# Tuning a minibinder against a CBS domain-containing protein

The starting design is a helical minibinder of 67 residues, modelled against a largely helical face of a CBS domain-containing protein from Halobacteria. All structures and binding outcomes here come from computation, not from experiment.

Target sequence: MFVREIMTTDVVTINADATLREGVGLMLREGIGSLVVTSDGVPAGIVTHGDVLRATYATRRPLAQLAVRKAASGDLVTVAPDATVGSAVSEMTSHDVAHLPVVDDFEVVGIVTTTDLVVYYPEIVSEAGEAGELRALWESR

Starting binder sequence: MTIEEQKEIVKREIKKQFKDNPKAREAELDLLEVIVREYDPEDVEDLLPVMFLHLINGGDFSFFEEQ

Co-folded model of the target and the binder:
């Protein structure tokens, strides 16, 4: 089984200079836990829900005053679309990441997450219903 | 939805995810209280849904101990 067979192709991006508040809004509106960070239109990193929480706790600064680049992971770990699912699992485990951008010819063509790999990580919980609960929380604002 | 209502939703998820780990459950609940008390109300309204998103994706708040 290849990564291209299970990856999400609707990749959502955000500029590295955007605020974390903008990033959070995008995550919640789209119901997704990660964004590919771009700099001058080029993929430069990834920012996740965990990165947001860590950065806000570490700095105690307002979301509107933190740039996405401040929270983004330092090294972009990627896989090819023709990589095996087992290889993607190995990359996630060895780099301690839950989200892997899929890159082909220097373009992000998708993203694969631990949720997508639930068959290989039975303790990882992913339910469609949770996305609906996020939307309800966000819309109540 | 008030911050208190959002907080109760997050608490319910913490209790669900950590039902078999009382130490981790207590730690997660304590961190939630710190966030709600110490952050700007506007940011808390954004952060509570992110905390929920984090929990449903299998995360925890152990990164608070890395400070």
């Amino acid at each position: 089984m290849f990564v291209r067979e299970i990856m999400t192709t609707d990749v959502v991006t955000i500029n590295a200079d955007a605020t974390l508040r903008e990033g959070v809004g995008l995550m919640l509106r789209e119901g997704i836990g990660s964004l590919v960070v771009t700099s001058d239109g080029v993929p430069a990193g990834i920012v996740t829900h965990g990165d947001v929480l860590r950065a806000t706790y570490a700095t105690r600064r307002p979301l509107a005053q933190l740039a996405v680049r401040k929270a983004a992971s330092g090294d972009l770990v990627t896989v090819a679309p023709d990589a095996t699912v087992g290889s993607a699992v190995s990359e996630m485990t060895s780099h301690d990441v839950a989200h892997l951008p899929v890159v082909d010819d220097f373009e992000v063509v998708g993203i694969v997450t631990t949720t997508d790999l639930v068959v290989y990580y039975p303790e990882i919980v992913s339910e469609a219903g949770e996305a609906g609960e996020l939307r309800a929380l966000w819309e109540s604002r | 939805m008030t911050i208190e209502e959002q907080k109760e939703i997050v608490k319910r998820e913490i209790k669900k995810q950590f039902k078999d780990n009382p130490k981790a459950r207590e730690a997660e609940l304590d961190l939630l209280e710190v966030i709600v008390r110490e952050y700007d109300p506007e940011d808390v309204e954004d952060l509570l849904p992110v905390m929920f998103l984090h929990l449903i994706n299998g995360g925890d708040f152990s990164f608070f101990e890395e400070q």

The binder's third helix supplies much of the interface. Its Leu47, Val50 and Met51 cover a patch formed by target His49, Leu53 and Leu63, and its His54 hydrogen bonds to target His49. Around this patch, binder Glu38 pairs with target Arg60, and binder Glu42 and Asp46 with target Arg21. Phenylalanines on the fourth helix rest against target Leu53, Arg54 and Tyr57.

Each variant changes binder residues in the best design so far, initially the starting design, and is compared with it.

## Leu47Met

The thing to know about Leu47Met is that it weakens the predicted interaction with the target. Binder Leu47 lies against target Leu63, whereas the methionine variant cannot be placed reliably. A longer, more flexible chain may fit this hydrophobic spot less snugly than branched leucine. Leu47 stays.

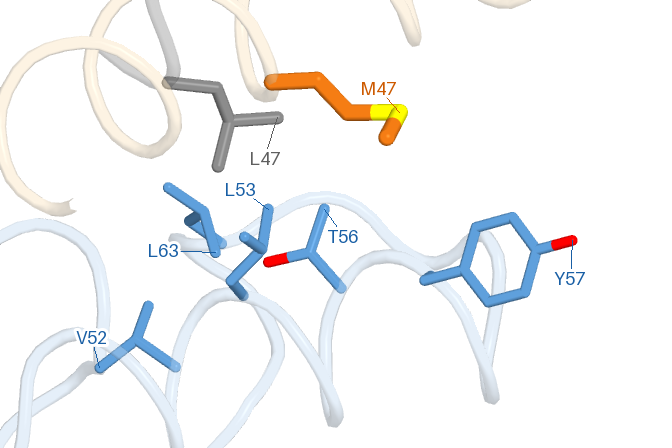
Leu47Met near target Leu53, Thr56 and Leu63, with the old side chain gray, the new one orange and target residues blue. Throughout, dashed lines are the polar contacts of just the one model drawn; a bond that most other predictions lack is treated as absent in the text.

## Asp43Ala

The binder with Asp43Ala is expected to bind less avidly than the best design so far. Binder Asp43, in the third helix, touches target Leu63 and hydrogen bonds to its backbone. An alanine side chain cannot make that bond, which may explain why no dependable binding mode emerges. The change is dropped.

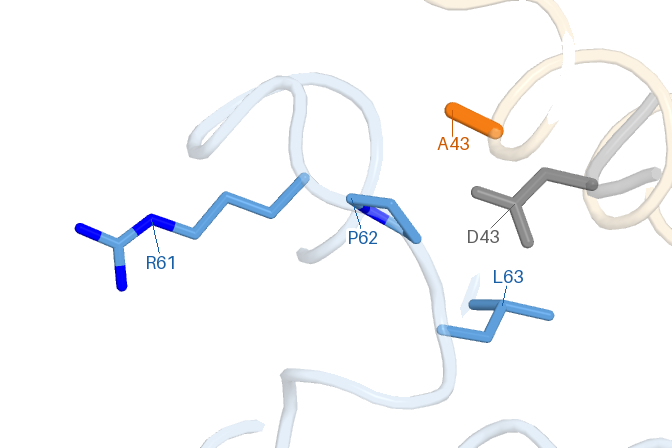
Asp43Ala beside target Arg61, Pro62 and Leu63.

## Val34Ala/Glu66Asp

Engineered into the best design so far, Val34Ala/Glu66Asp roughly preserves predicted binding. Binder Val34, in the second helix, only grazes target Arg60, as binder Glu66, in the fourth, does target Arg54. Neither replacement keeps a consistent contact. The binder shifts, gaining contacts with target Met27, Leu28 and Tyr57 but losing its Glu42 salt bridge to target Arg21. These effects may cancel, and neither change is kept.

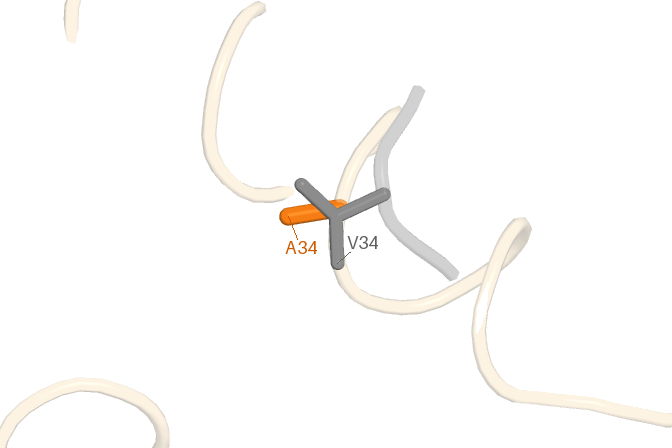
Val34Ala, with the old binder laid onto the new pose and no target residue near enough to draw.

## Val34Ala/His54Tyr

The Val34Ala/His54Tyr variant is predicted to bind less strongly. Binder His54, in the third helix, ordinarily meets target His49 and Leu53, while binder Val34 sits at the rim. With both replaced, the binder's placement is uncertain, so the contacts cannot apportion the loss. The starting design stands.

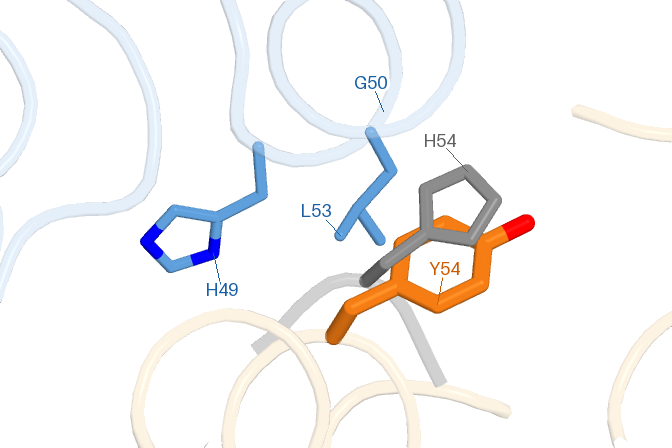
His54Tyr among target His49, Gly50 and Leu53.

## His54Tyr

The thing to know about His54Tyr alone is that it greatly strengthens the predicted interaction. Tyrosine gives up the hydrogen bond to target His49 but covers target Gly50 as well as His49 and Leu53. Glycine leaves its helix backbone exposed, and the larger ring plausibly fills that space. The binder also resettles, bringing its Asp30 and Phe61 onto target Tyr57 and its Val50 onto target Leu28, while shedding some contacts elsewhere.

His54Tyr is carried forward. The preceding variant differs only by Val34Ala, so binder Val34 appears to matter once tyrosine is present, perhaps because it now lies against target Tyr57.

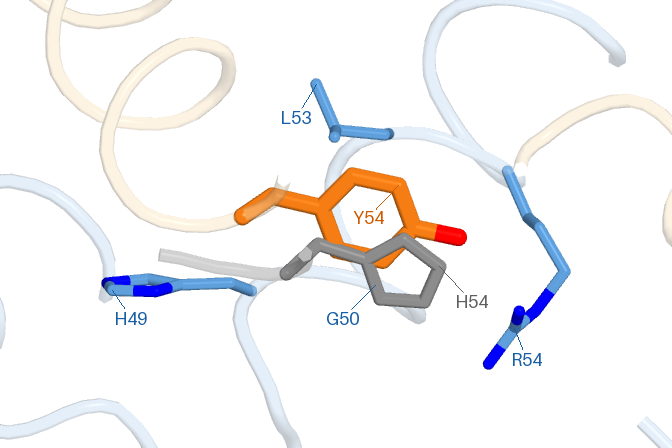
His54Tyr with target His49, Gly50, Leu53 and Arg54.

## Leu47Met/Val50His

The binder with Leu47Met/Val50His is expected to bind far less avidly than the best design so far. Binder Val50 nestles among target Leu28, His49 and Leu53, and binder Leu47 meets target Leu63. The variant finds no convincing position. Burying a polar histidine is probably costly, though Leu47Met was already unfavorable alone. Both are discarded.

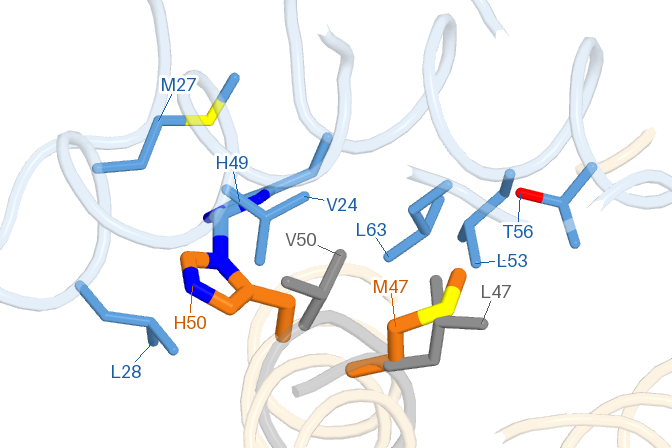
Leu47Met/Val50His facing target Leu28, His49, Leu53 and Leu63.

## Glu38Gln

Introduced into the best design so far, Glu38Gln sharply loosens predicted binding. Binder Glu38, in the second helix, forms a salt bridge with target Arg60. Glutamine is similar in size but neutral, and with it the complex becomes poorly defined, suggesting that the charge is what counts. Glu38 stays.

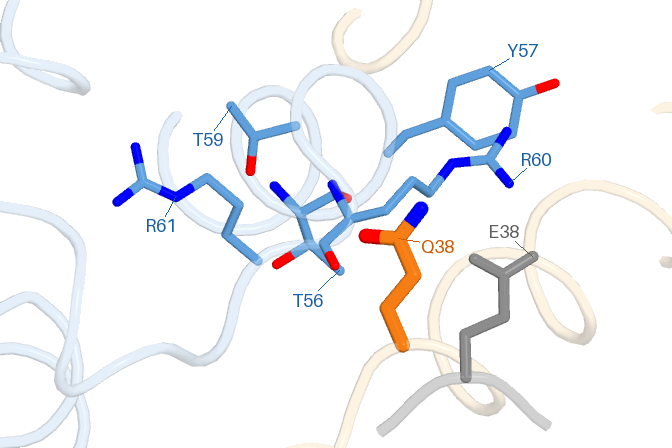
Glu38Gln, laid onto the earlier pose, near target Tyr57, Thr59 and Arg60.

## Leu31Thr/Phe64Val

The Leu31Thr/Phe64Val variant is predicted to bind much less strongly. Binder Leu31, in the second helix, contacts target Leu53 and Tyr57, and binder Phe64, in the fourth, leans on target Arg54. Both replacements offer less hydrophobic surface, and the variant has no reliable placement. Either could be responsible, and neither is kept.

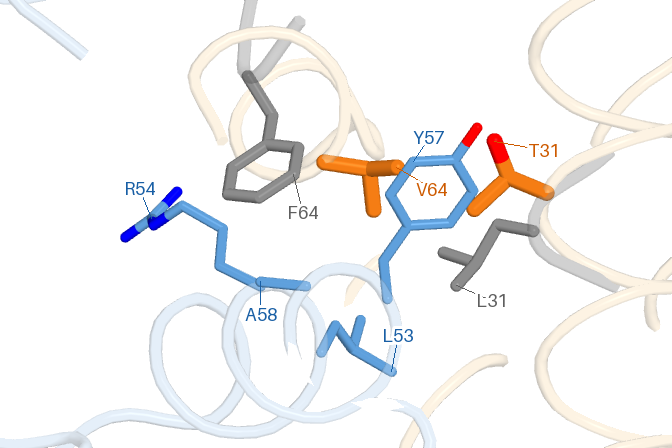
Leu31Thr/Phe64Val, laid onto the earlier pose, beside target Leu53, Arg54 and Tyr57.

## Tyr39Ser

The main point about Tyr39Ser is that it greatly weakens the modelled interaction. From a binder loop, Tyr39 hydrogen bonds to the backbone of target Thr56 and Arg61 and lies against both, along with target Arg60 and Pro62. Serine merely brushes target Thr56, and the shifted binder loses contacts with target Tyr57. A hydroxyl apparently needs the ring's reach and bulk here. Tyr39 stays.

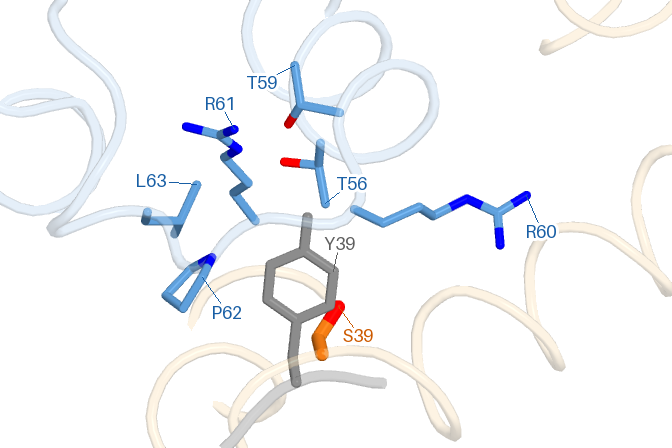
Tyr39Ser with target Thr56, Arg60, Arg61 and Pro62.

## Asp43Trp/Phe64Asp

The binder with Asp43Trp/Phe64Asp is expected to bind far less avidly than the best design so far. Binder Asp43 now pairs with target Arg21 as well as bonding to the target Leu63 backbone, a role ill suited to bulky, neutral tryptophan. Phe64Asp removes a ring from target Arg54, and any new charge attraction fails to rescue the pair. No clear binding mode results, and both are dropped.

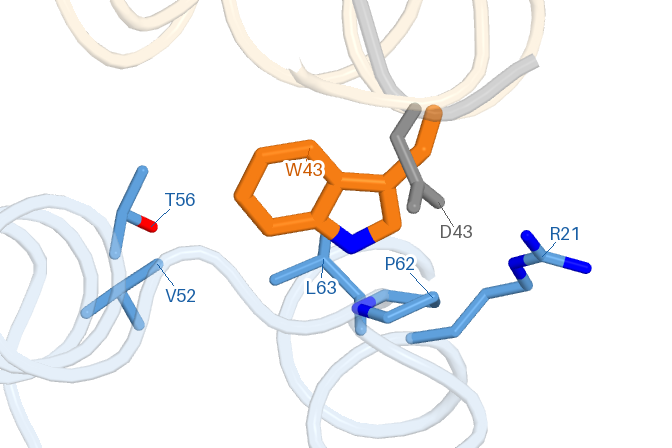
Asp43Trp, laid onto the earlier pose, near target Arg21, Pro62 and Leu63.

## Asp30Leu/Leu31Met

Built into the best design so far, Asp30Leu/Leu31Met severely loosens predicted binding. Both original second-helix residues touch target Tyr57, with binder Asp30 also hydrogen bonding to it. Leucine's side chain cannot supply that bond, and methionine may disturb the adjacent packing, but the variant's position is too uncertain to tell. Neither is retained.

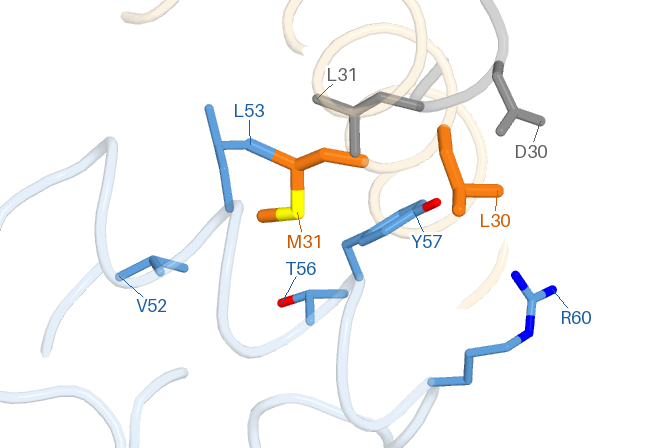
Asp30Leu/Leu31Met beside target Leu53, Tyr57 and Arg60.

## Leu31Trp/Glu42Asp

The Leu31Trp/Glu42Asp variant is computed to bind much less strongly. Binder Trp31 keeps contact with target Tyr57 but loses target Leu53, and the binder moves, taking its Asp30 and Val34 off that tyrosine. In the third helix, the shorter Asp42 loses the salt bridge to target Arg21. Excess bulk and insufficient reach may both contribute, and the pair is discarded.

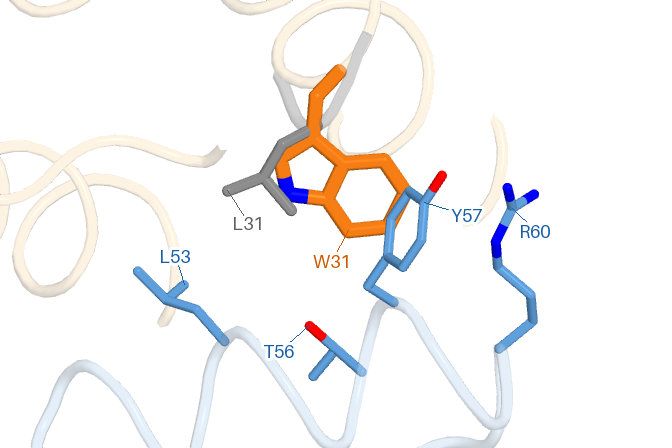
Leu31Trp with target Leu53, Thr56, Tyr57 and Arg60.

## Leu47Pro

The thing to know about Leu47Pro is that it greatly weakens the predicted interaction. It removes the leucine that meets target Leu63, and the binder no longer docks convincingly. Proline lacks a backbone amide hydrogen, so it probably also distorts the third helix. Leu47 again stays.

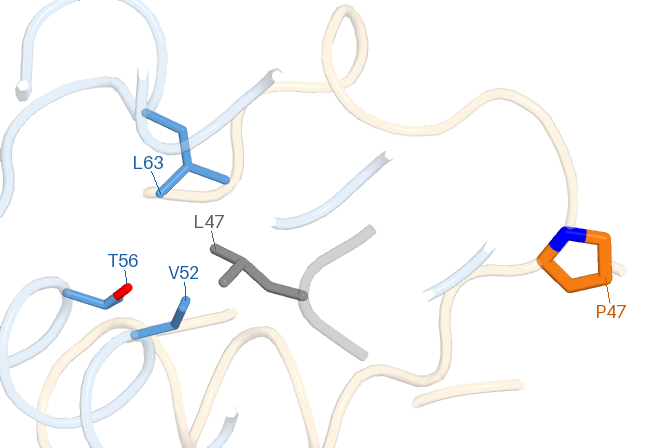
Leu47Pro, laid onto the earlier pose, near target Val52, Thr56 and Leu63.

## Leu31Met

The binder with Leu31Met is expected to bind far less avidly than the best design so far. Where leucine touches target Leu53 and Tyr57, methionine makes no lasting contact. The binder shifts, and its Asp30 and Phe61 stop packing against target Tyr57. Leucine's shape, beyond its hydrophobicity, seems to organize this cluster, and it is retained.

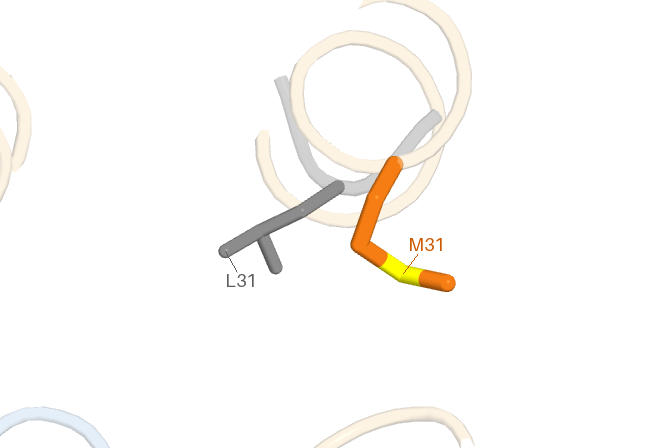
Leu31Met, with the old binder laid onto the new pose and no target residue near enough to draw.

## Glu65Trp

Engineered into the best design so far, Glu65Trp sharply loosens predicted binding. Binder Glu65, in the fourth helix, scarcely reaches target Tyr57, and tryptophan finds no stable partner. The binder shifts, losing packing between its Asp30 and target Tyr57 while its Pro49 gains target Leu28. These modest differences do not explain so large a loss. The change is dropped.

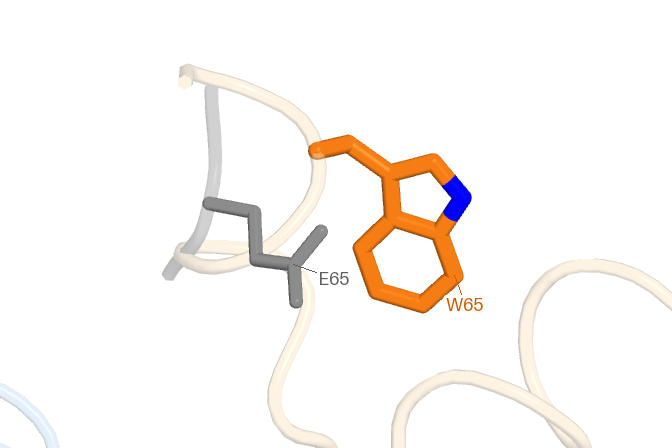
Glu65Trp, with the old binder laid onto the new pose and no target residue near enough to draw.

## Pro49Arg/Val50Ile

The Pro49Arg/Val50Ile variant is predicted to bind more strongly. In the third helix, Ile50 keeps valine's contacts with target Leu28, His49 and Leu53 and adds target Val24 and Val52. Binder Arg49 rests on target Leu28, which proline only skimmed. Elsewhere, binder Tyr54 gains a hydrogen bond to the target Arg141 backbone. Fuller hydrophobic packing and a more regular helix are both plausible causes, but neither change is tested alone. Both are carried forward.

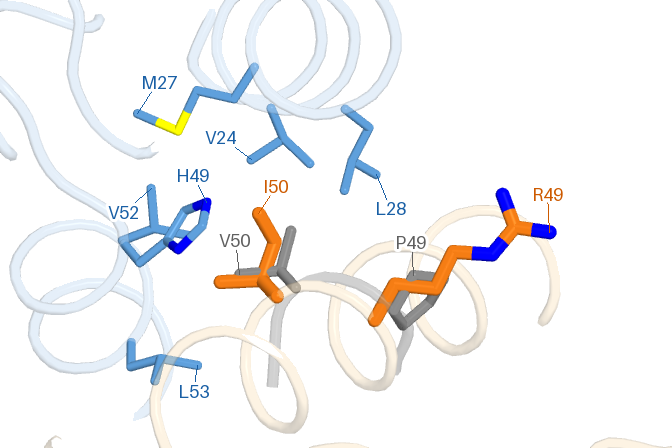
Pro49Arg/Val50Ile among target Val24, Leu28, His49, Val52 and Leu53.

## Asp43Asn/Phe61Tyr

The main point about Asp43Asn/Phe61Tyr is that it greatly weakens the modelled interaction. Asparagine lacks the charge that pairs binder Asp43 with target Arg21. Tyrosine adds a polar hydroxyl where binder Phe61, in the fourth helix, meets target Leu53 and Tyr57. Either might account for the variant's unreliable placement, and neither is kept.

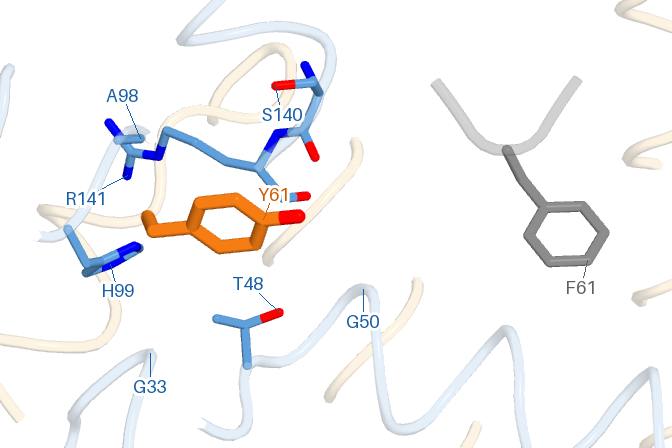
Phe61Tyr, laid onto the earlier pose, near target Gly50, Ser140 and Arg141.

## The resulting design

The best design overall carries Pro49Arg/Val50Ile/His54Tyr and is predicted to bind far more strongly than the start, with a confidently modelled interface.

Final binder sequence: MTIEEQKEIVKREIKKQFKDNPKAREAELDLLEVIVREYDPEDVEDLLRIMFLYLINGGDFSFFEEQ

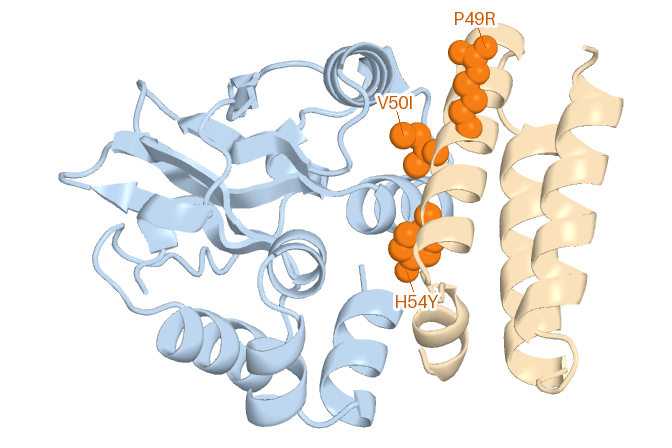
The final complex, with the target pale blue, the binder pale orange and the side chains changed by Pro49Arg/Val50Ile/His54Tyr as orange spheres.

## What this target wants from a binder

The predictions favor closely fitted side chains around target Leu53: tyrosine at binder position 54, leucines at 31 and 47, and isoleucine at 50 together with arginine at 49. Binder Tyr39 appears to anchor one edge through the target's backbone, and binder Val34 is worth keeping alongside Tyr54.

At the rim, they favor acidic binder residues, most clearly Glu38 opposite target Arg60 and Asp43 by target Arg21 and Leu63. Support for binder Asp30 and Glu42, and for the rings of Phe61 and Phe64, is less direct because each was changed only in combination.

The predictions argue against neutralizing those acids, shortening binder Tyr39, or placing proline or a polar residue in the third helix's hydrophobic face. Even methionine substitutes poorly for the two leucines, and none of the variants adding tryptophan helps. Extra bulk appears to pay only where it extends packing that is already in place.